Mutating a nanobody against a Bacillota phosphoesterase

The starting design is a nanobody that lies across several strands of its target, a phosphoesterase from Bacillota, and reaches into the neighbouring loops. All structures and outcomes here are computed predictions, untested in the lab.

Target sequence: MKIAVLGDSHGQTENIDWAMESIAAEDIDYIIHTGDNFDDMKYIAENSDVKTIGVRGNYDTHPEGKDELLETFGEKKFFVTHGHRYGVKYGLEKIFYRGKELEADVVIFGHSHVPHYSIEEGMILLNPGSISIPRGNSSKCYAIITIDEDISVAFVEL

Starting nanobody: QVQLQESGGGLVQAGGSLRLSCAASGSIPRNSVLTWYRQAPGKQREWVATMFETISPTYASSVEGRFTLSRDNAKNTVYLQMNSLKPEDTAVYYCNLPYKREAYWGQGTQVTVSS

A model of the two together, with the target as the first chain:
């Protein structure tokens, strides 16, 4: 099972289309959008046959969509949130404790526009970065999560 | 299975340079990332920089423009070039590699920047 994870696209449909071309070359079963903006997740869902889910970010003003998702993929718990409510620009302690409280195997967030991959007490913490407006001299990128007996993460440059 | 060994730490005056090495041995997974952290006495561990296989390295704002990551794949070694060092860069520097459900750590190397 392969899951494409992207976010912080900020309404840049050209960058979204570019990411979708890259994703189409992969054998992707699901797409997760980390927010900013929820409308970008809807745009992807309208223009792809791949099951797509997403969360609201800090720049979403519409009431549509959820701030957090707890989903199961391949018997693994995924906690998905944009991360602005957990201060992820300043540290990952709050989002880590929330993930542990939810018994998540994988915590997916965004907001910083900087890719991140770490493992804390057996829990994966993942930020796919931004496909549109990367920060900290990072790439425009997304991530692929592969779920077999184990979970693996790869980043793809756009 | 994976072992990490840091080297290259030492004492340097402010404005000086050091190059840290993180040598990895054992079975290194594809698409792995290697991250440098640092910890000063009495402080929490701080993220410094991350080397990816497939995208550009990332840096903490406090070190961006001064620190540069590079890799020698033949030696399975990642280097952290630290330029324009400041006293606040004084810490034990650790490298870290996430693999499956575990995070592997090196022993650390001390960097001391005198004023």
């Amino acid at each position: 099972m392969k899951i494409a994870v992207l976010g912080d696209s900020h309404g840049q449909t050209e960058n979204i289309d570019w990411a979708m071309e890259s994703i189409a070359a992969e054998d992707i079963d699901y797409i997760i959008h980390t927010g900013d903006n929820f409308d970008d997740m809807k745009y992807i869902a309208e223009n792809s046959d791949v099951k797509t889910i997403g969360v609201r970010g800090n720049y979403d003003t519409h009431p549509e969509g959820k701030d957090e998702l707890l989903e199961t993929f391949g018997e693994k718990k995924f906690f998905v949130t944009h991360g602005h409510r957990y201060g992820v620009k300043y540290g990952l302690e709050k989002i880590f404790y929330r993930g542990k409280e939810l018994e998540a195997d994988v915590v997916i967030f965004g907001h910083s526009h900087v890719p991140h991959y770490s493992i804390e007490e057996g829990m994966i913490l993942l930020n796919p970065g931004s496909i549109s407006i990367p920060r900290g001299n990072s790439s425009k990128c997304y991530a692929i999560i592969t779920i077999d007996e184990d979970i693996s993460v790869a980043f793809v440059e756009l | 299975q994976v072992q990490l060994q840091e080297s290259g730490g030492g004492l340097v005056q402010a404005g000086g340079s050091l190059r840290l090495s993180c040598a990895a041995s054992g079975s290194i997974p594809r698409n792995s990332v290697l991250t440098w952290y640092r910890q000063a006495p009495g402080k929490q561990r701080e993220w410094v920089a991350t080397m990816f296989e497939t995208i550009s390295p990332t840096y903490a704002s406090s070190v961006e423009g001064r620190f540069t990551l590079s890799r020698d794949n033949a030696k399975n070694t990642v280097y952290l070039q630290m330029n324009s060092l400041k006293p606040e860069d004084t810490a034990v520097y650790y490298c870290n590699l996430p693999y499956k459900r575990e995070a592997y750590w090196g022993q650390g190397t001390q960097v001391t920047v005198s004023s």

Residues are numbered sequentially along each chain, not by an antibody scheme. In the binder's CDR2, F52 and I55 pack on target P115 and F155, T54 and S56 make hydrogen bonds, and T58 rests on target V114, P115 and S138. In CDR1, N31 meets target A154 and V33 meets target Y117. In CDR3, P98 lies on target Y117 and I119, while K100 and R101 form salt bridges with target D150 and D105, respectively. Framework R45 pairs with target E120. Every mutation below is made in the binder, on the best design so far, and is compared with that design.

1. What does K100→R do in CDR3? Result: The design is expected to be a weaker binder. Arginine keeps the positive charge, and like lysine it packs on target D150 and forms a salt bridge with it. The contacts do not explain the loss.

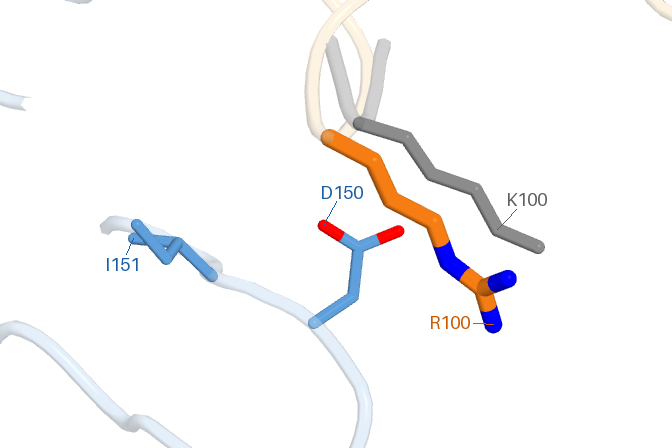
K100→R beside target D150 and I151, with the old side chain in gray, the new one in orange and target residues in blue. Throughout, dashed lines are the polar contacts of just the one model drawn; the description keeps to bonds found in a majority of the models.

2. How does Y99→H, also in CDR3, fare? Result: Expected binding is about the same, so the mutation is not kept. Either ring only grazes target I119, which suggests that this side chain contributes little. Binder T58 also loses its packing on target S138.

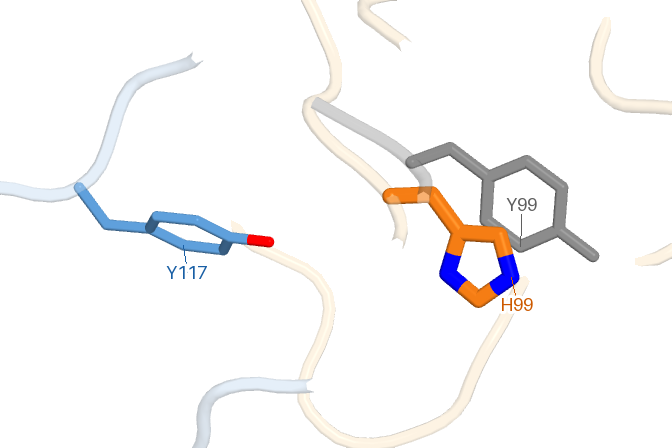
Y99→H with target Y117.

3. What happens with F52→L in CDR2? Result: A much weaker binder is expected. Phenylalanine packs on target P115 and F155, whereas the leucine design has no reliable pose. Both residues are hydrophobic, but a broad aromatic face probably suits the proline and phenyl rings better.

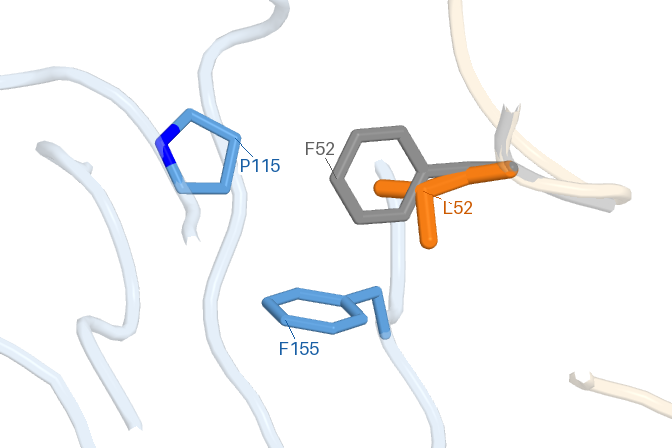
F52→L laid onto the earlier design's pose, with target P115 and F155.

4. What about T54→P in CDR2? Result: This is expected to be a weaker binder. Threonine hydrogen-bonds to the backbone of target F155, while proline merely brushes target F155 and E157. With neither a hydroxyl nor a backbone NH, proline cannot donate a hydrogen bond, a likely reason for the loss. Binder R101 gains packing on target I151, but N31 and T58 lose theirs on target A154 and S138.

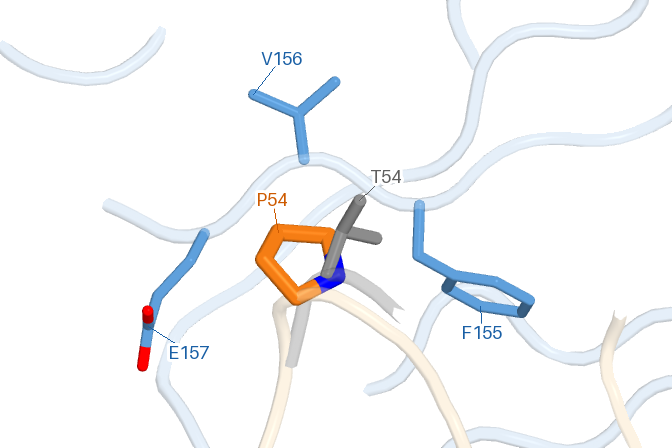
T54→P near target F155, V156 and E157.

5. What is the effect of Y59→F in CDR2? Result: Predicted binding hardly changes, and tyrosine stays. Tyrosine only skims target G136, and phenylalanine makes no consistent contact. The hydroxyl appears to matter little in this design.

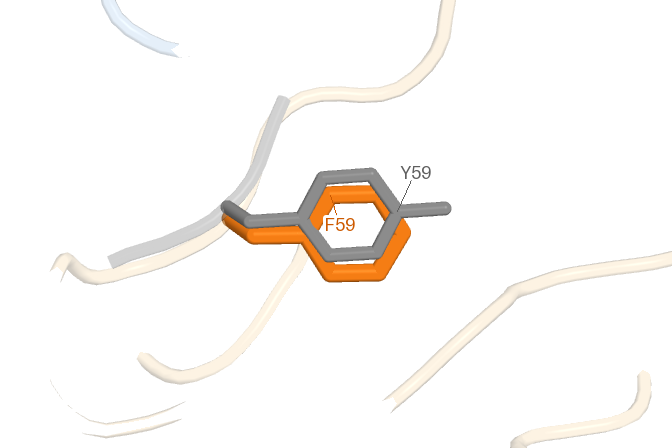
Y59→F, with no target residue near enough to be drawn.

6. How does E102→Y in CDR3 turn out? Result: The design is expected to be a far weaker binder. Glutamate makes only a glancing contact with target I119, yet with tyrosine the complex cannot be placed with confidence. So light a contact does not explain this. Replacing an acid with a bulky ring may disturb CDR3 itself.

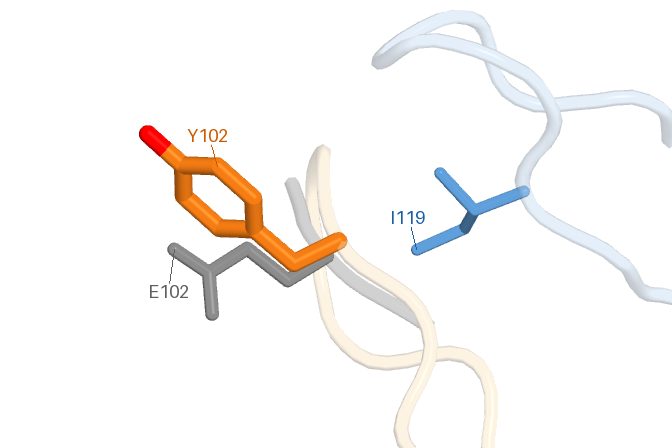
E102→Y laid onto the earlier design's pose, with target I119.

7. What follows from I55→V in CDR2? Result: Expect a much weaker binder. Isoleucine packs on target P115, S139, C141, F155 and E157. Valine, one carbon smaller, retains only S139 and E157, although binder P98 picks up target S118. The extra carbon seems necessary to fill the hydrophobic patch formed by target P115, C141 and F155.

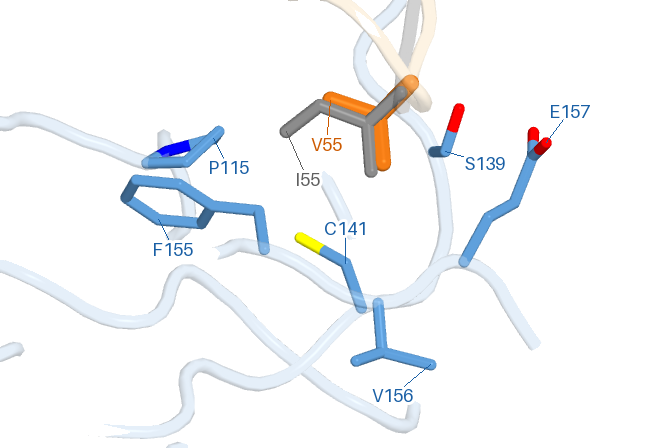
I55→V among target P115, S139, C141, F155 and E157.

8. What do F52→I/T58→S/R101→N do together, across CDR2 and CDR3? Result: The combination is expected to be a weaker binder. I52 still packs on target P115 and F155, but S58 keeps only target S138. N101 gives up arginine's salt bridge with target D105 and hydrogen bond to the G122 backbone, and escapes the nearby positive charge of target K76. It hydrogen-bonds instead to target D150 and the I151 backbone, while binder K100 loses its hold on D150. Elsewhere, binder V33, W47 and Y59 gain contacts with target F155, V114 and G136, respectively. The loss cannot be assigned to any one mutation.

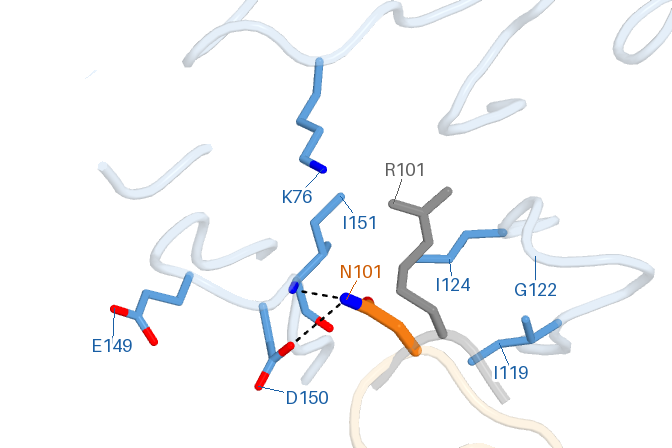
R101→N with surrounding target residues, including K76, G122, D150 and I151.

9. How does P98→F in CDR3 compare? Result: It is expected to be a far weaker binder. Proline sits against target Y117 and I119, and with phenylalanine no dependable pose emerges. The large ring probably lacks room against this strand.

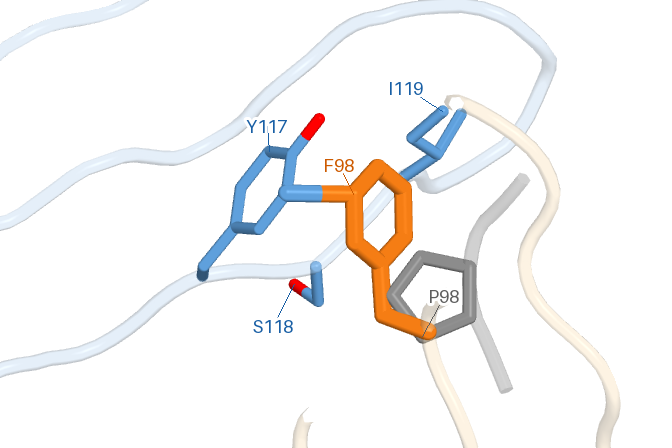
P98→F beside target Y117, S118 and I119.

10. What does E102→D do in CDR3? Result: A weaker binder is expected. The shorter acid grazes target I119 just as glutamate does, and binder T58 loses its packing on target S138. These contacts offer no clear explanation, although both replacements tried here suggest that glutamate's length and charge suit the loop.

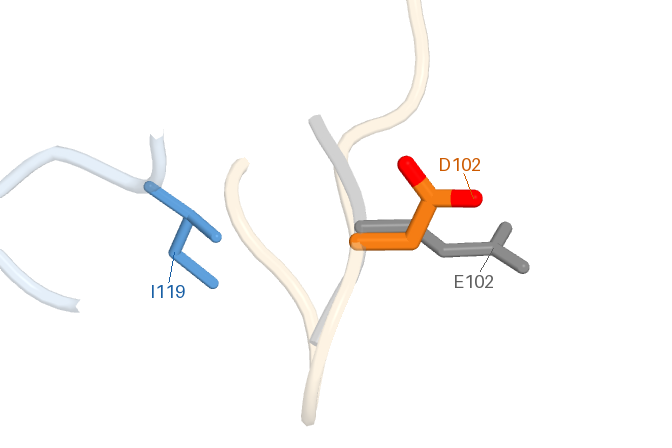
E102→D next to target I119.

11. What comes of T58→A in CDR2? Result: The design is expected to be a stronger binder and becomes the best design so far. Threonine packs on target V114, P115 and S138, whereas alanine only brushes V114, G136 and S138. Its neighbours gain: framework W47 packs on target V114, and binder Y59 packs on target N137 and forms a backbone-to-backbone hydrogen bond with target G136. A smaller side chain probably lets this surface settle closer. The V114 and G136 contacts also appear in design 8, which has a small serine here.

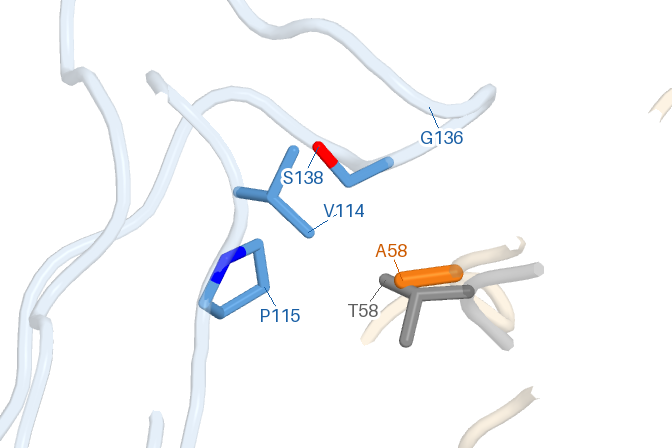
T58→A near target V114, P115, G136 and S138.

12. With A58 in place, what does Y99→W do in CDR3? Result: Expected binding is essentially unchanged, and the mutation is not carried forward. Tyrosine lightly touches target Y117 and I119, and tryptophan only I119. As with histidine, the choice of ring seems unimportant at this peripheral position.

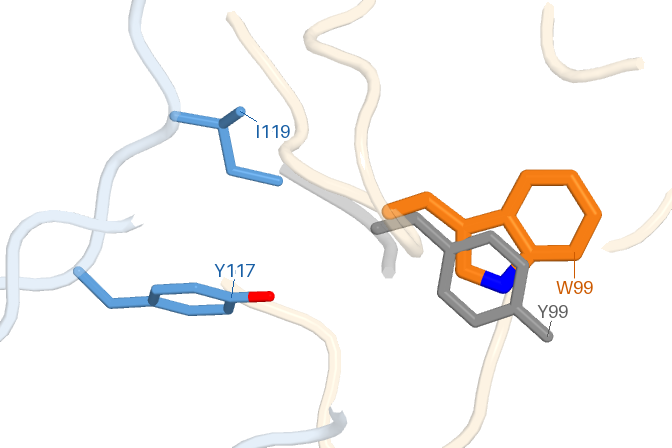
Y99→W with target Y117 and I119.

13. How does the CDR3 combination P98→A/K100→R/R101→H fare? Result: It is expected to be a stronger binder, and all three mutations enter the best design so far. A98 keeps proline's packing on target Y117 but drops S118 and I119. R100 lacks lysine's salt bridge, yet packs along target D150, I151 and S152 and hydrogen-bonds through its backbone to target Y117. H101 leaves target D105, G122 and the like-charged K76 to pack on target I124 and I151 and hydrogen-bond to D150. Binder I55 loses contact with target S139. No single mutation can be credited. Since K100→R alone is unfavorable in design 1, arginine's value probably depends on its surroundings.

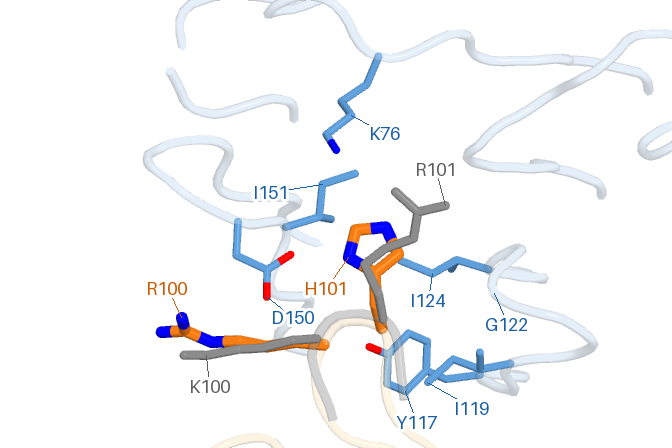
K100→R and R101→H with nearby target residues, including Y117, I124, D150 and I151.

14. What is the effect of S56→R in CDR2? Result: A stronger binder is expected, making this the best design so far. Serine's side-chain hydrogen bond to target S139 goes, while the bond from the binder backbone remains. Arginine packs on target N137 and hydrogen-bonds to both its side chain and its backbone. Its reach and hydrogen-bond donors seem well suited to this polar loop. Binder I55 regains target S139 and R100 forms a salt bridge with target D150, though H101 loses its packing on target I151.

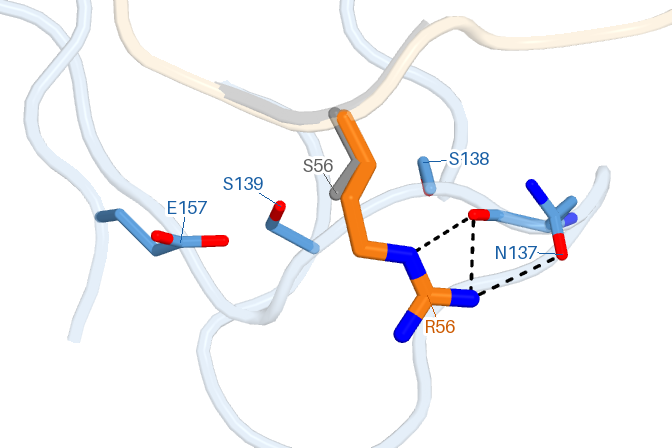
S56→R beside target N137, S138, S139 and E157.

15. What happens with A58→H in CDR2? Result: The design is expected to be a much weaker binder. Histidine turns alanine's light touches into packing on target V114 and G136, and hydrogen-bonds to the G136 backbone. However, binder R56 loses its bond to the target N137 backbone, and Y59 loses both its bond to G136 and its packing on N137. The ring probably props the surfaces apart, costing its neighbours more than it adds.

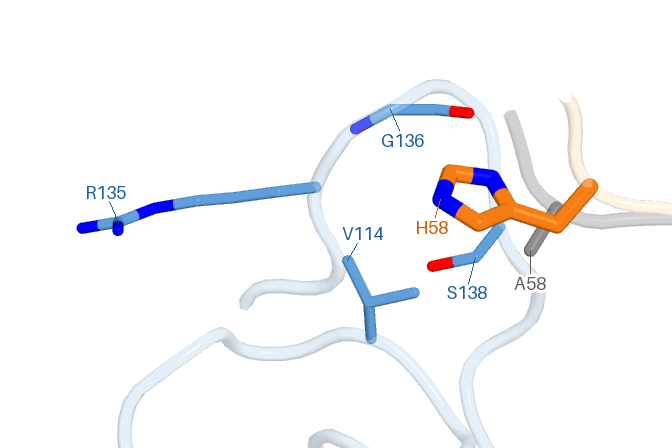
A58→H near target V114, R135, G136 and S138.

16. What about V33→S/F52→N/T54→D, in CDR1 and CDR2? Result: Expect a far weaker binder. Beforehand, V33 packs on target Y117, F52 packs on target P115 and F155, and T54 hydrogen-bonds to the F155 backbone. Afterwards there is no trustworthy pose. Small polar residues probably suit these rings poorly, and charged aspartate cannot donate a hydrogen bond as a hydroxyl does, but the individual effects cannot be separated.

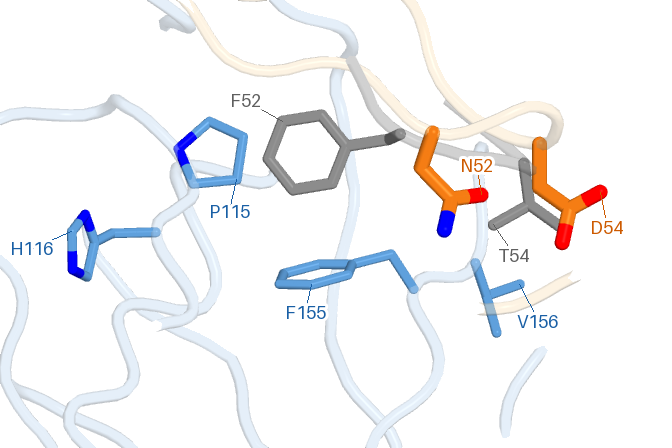
F52→N and T54→D laid onto the earlier design's pose, with target P115, H116, F155 and V156.

17. How does R100→Y in CDR3 turn out? Result: This is expected to be a weaker binder. Tyrosine preserves the backbone hydrogen bond to target Y117 and the packing on target D150 and S152. It loses the packing on target I151 and the salt bridge with D150, suggesting that a long, positive side chain fits better here.

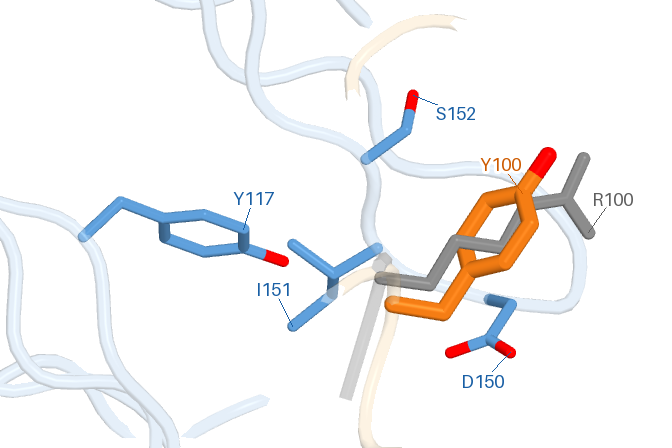
R100→Y with target Y117, D150, I151 and S152.

18. What does F52→L do in the current CDR2? Result: A much weaker binder is expected, as in design 3. This time leucine packs on target P115 and F155, as phenylalanine does, while binder R56 loses its hydrogen bond to the target N137 backbone. The contacts explain little of so large a loss. Touching the same residues may not reproduce the fit of an aromatic ring.

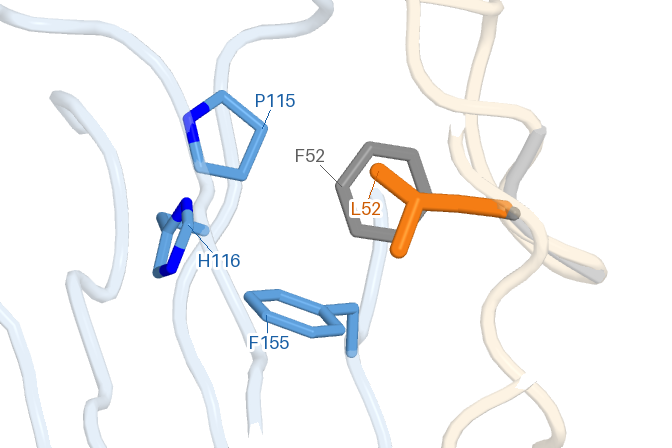
F52→L beside target P115, H116 and F155.

The best design overall is design 14, carrying S56→R/T58→A/P98→A/K100→R/R101→H. It is expected to be a much stronger binder than the starting design, and its interface is predicted with confidence.

Final nanobody: QVQLQESGGGLVQAGGSLRLSCAASGSIPRNSVLTWYRQAPGKQREWVATMFETIRPAYASSVEGRFTLSRDNAKNTVYLQMNSLKPEDTAVYYCNLAYRHEAYWGQGTQVTVSS

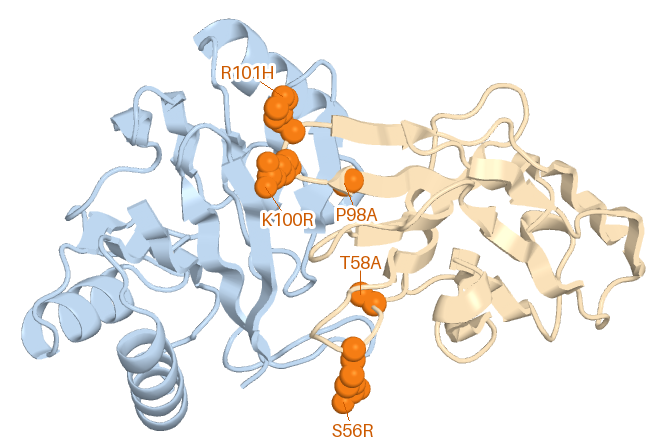
The whole final complex, with the target in pale blue, the binder in pale orange and the side chains that differ from the start as orange spheres.

What does this target want from a binder? The predictions favor a hydrophobic core in CDR2, with phenylalanine at 52 and isoleucine at 55 covering target P115 and F155, and a hydrogen-bond donor such as T54 beside the F155 backbone. Along the target loop from G136 to S139, they favor a long donor, arginine, at 56 and a small alanine at 58, which appears to let binder W47 and Y59 reach the target.

In CDR3, they favor A98, R100 and H101 as a set, with a compact residue against target Y117 and a positive charge and a hydrogen-bonding partner at target D150. Binder E102 is best retained despite its light contact, while position 99 tolerates each ring tried. The predictions argue against shrinking 52 or 55, proline at 54, bulky rings at 58, 98 or 102, and removing the charge at 100.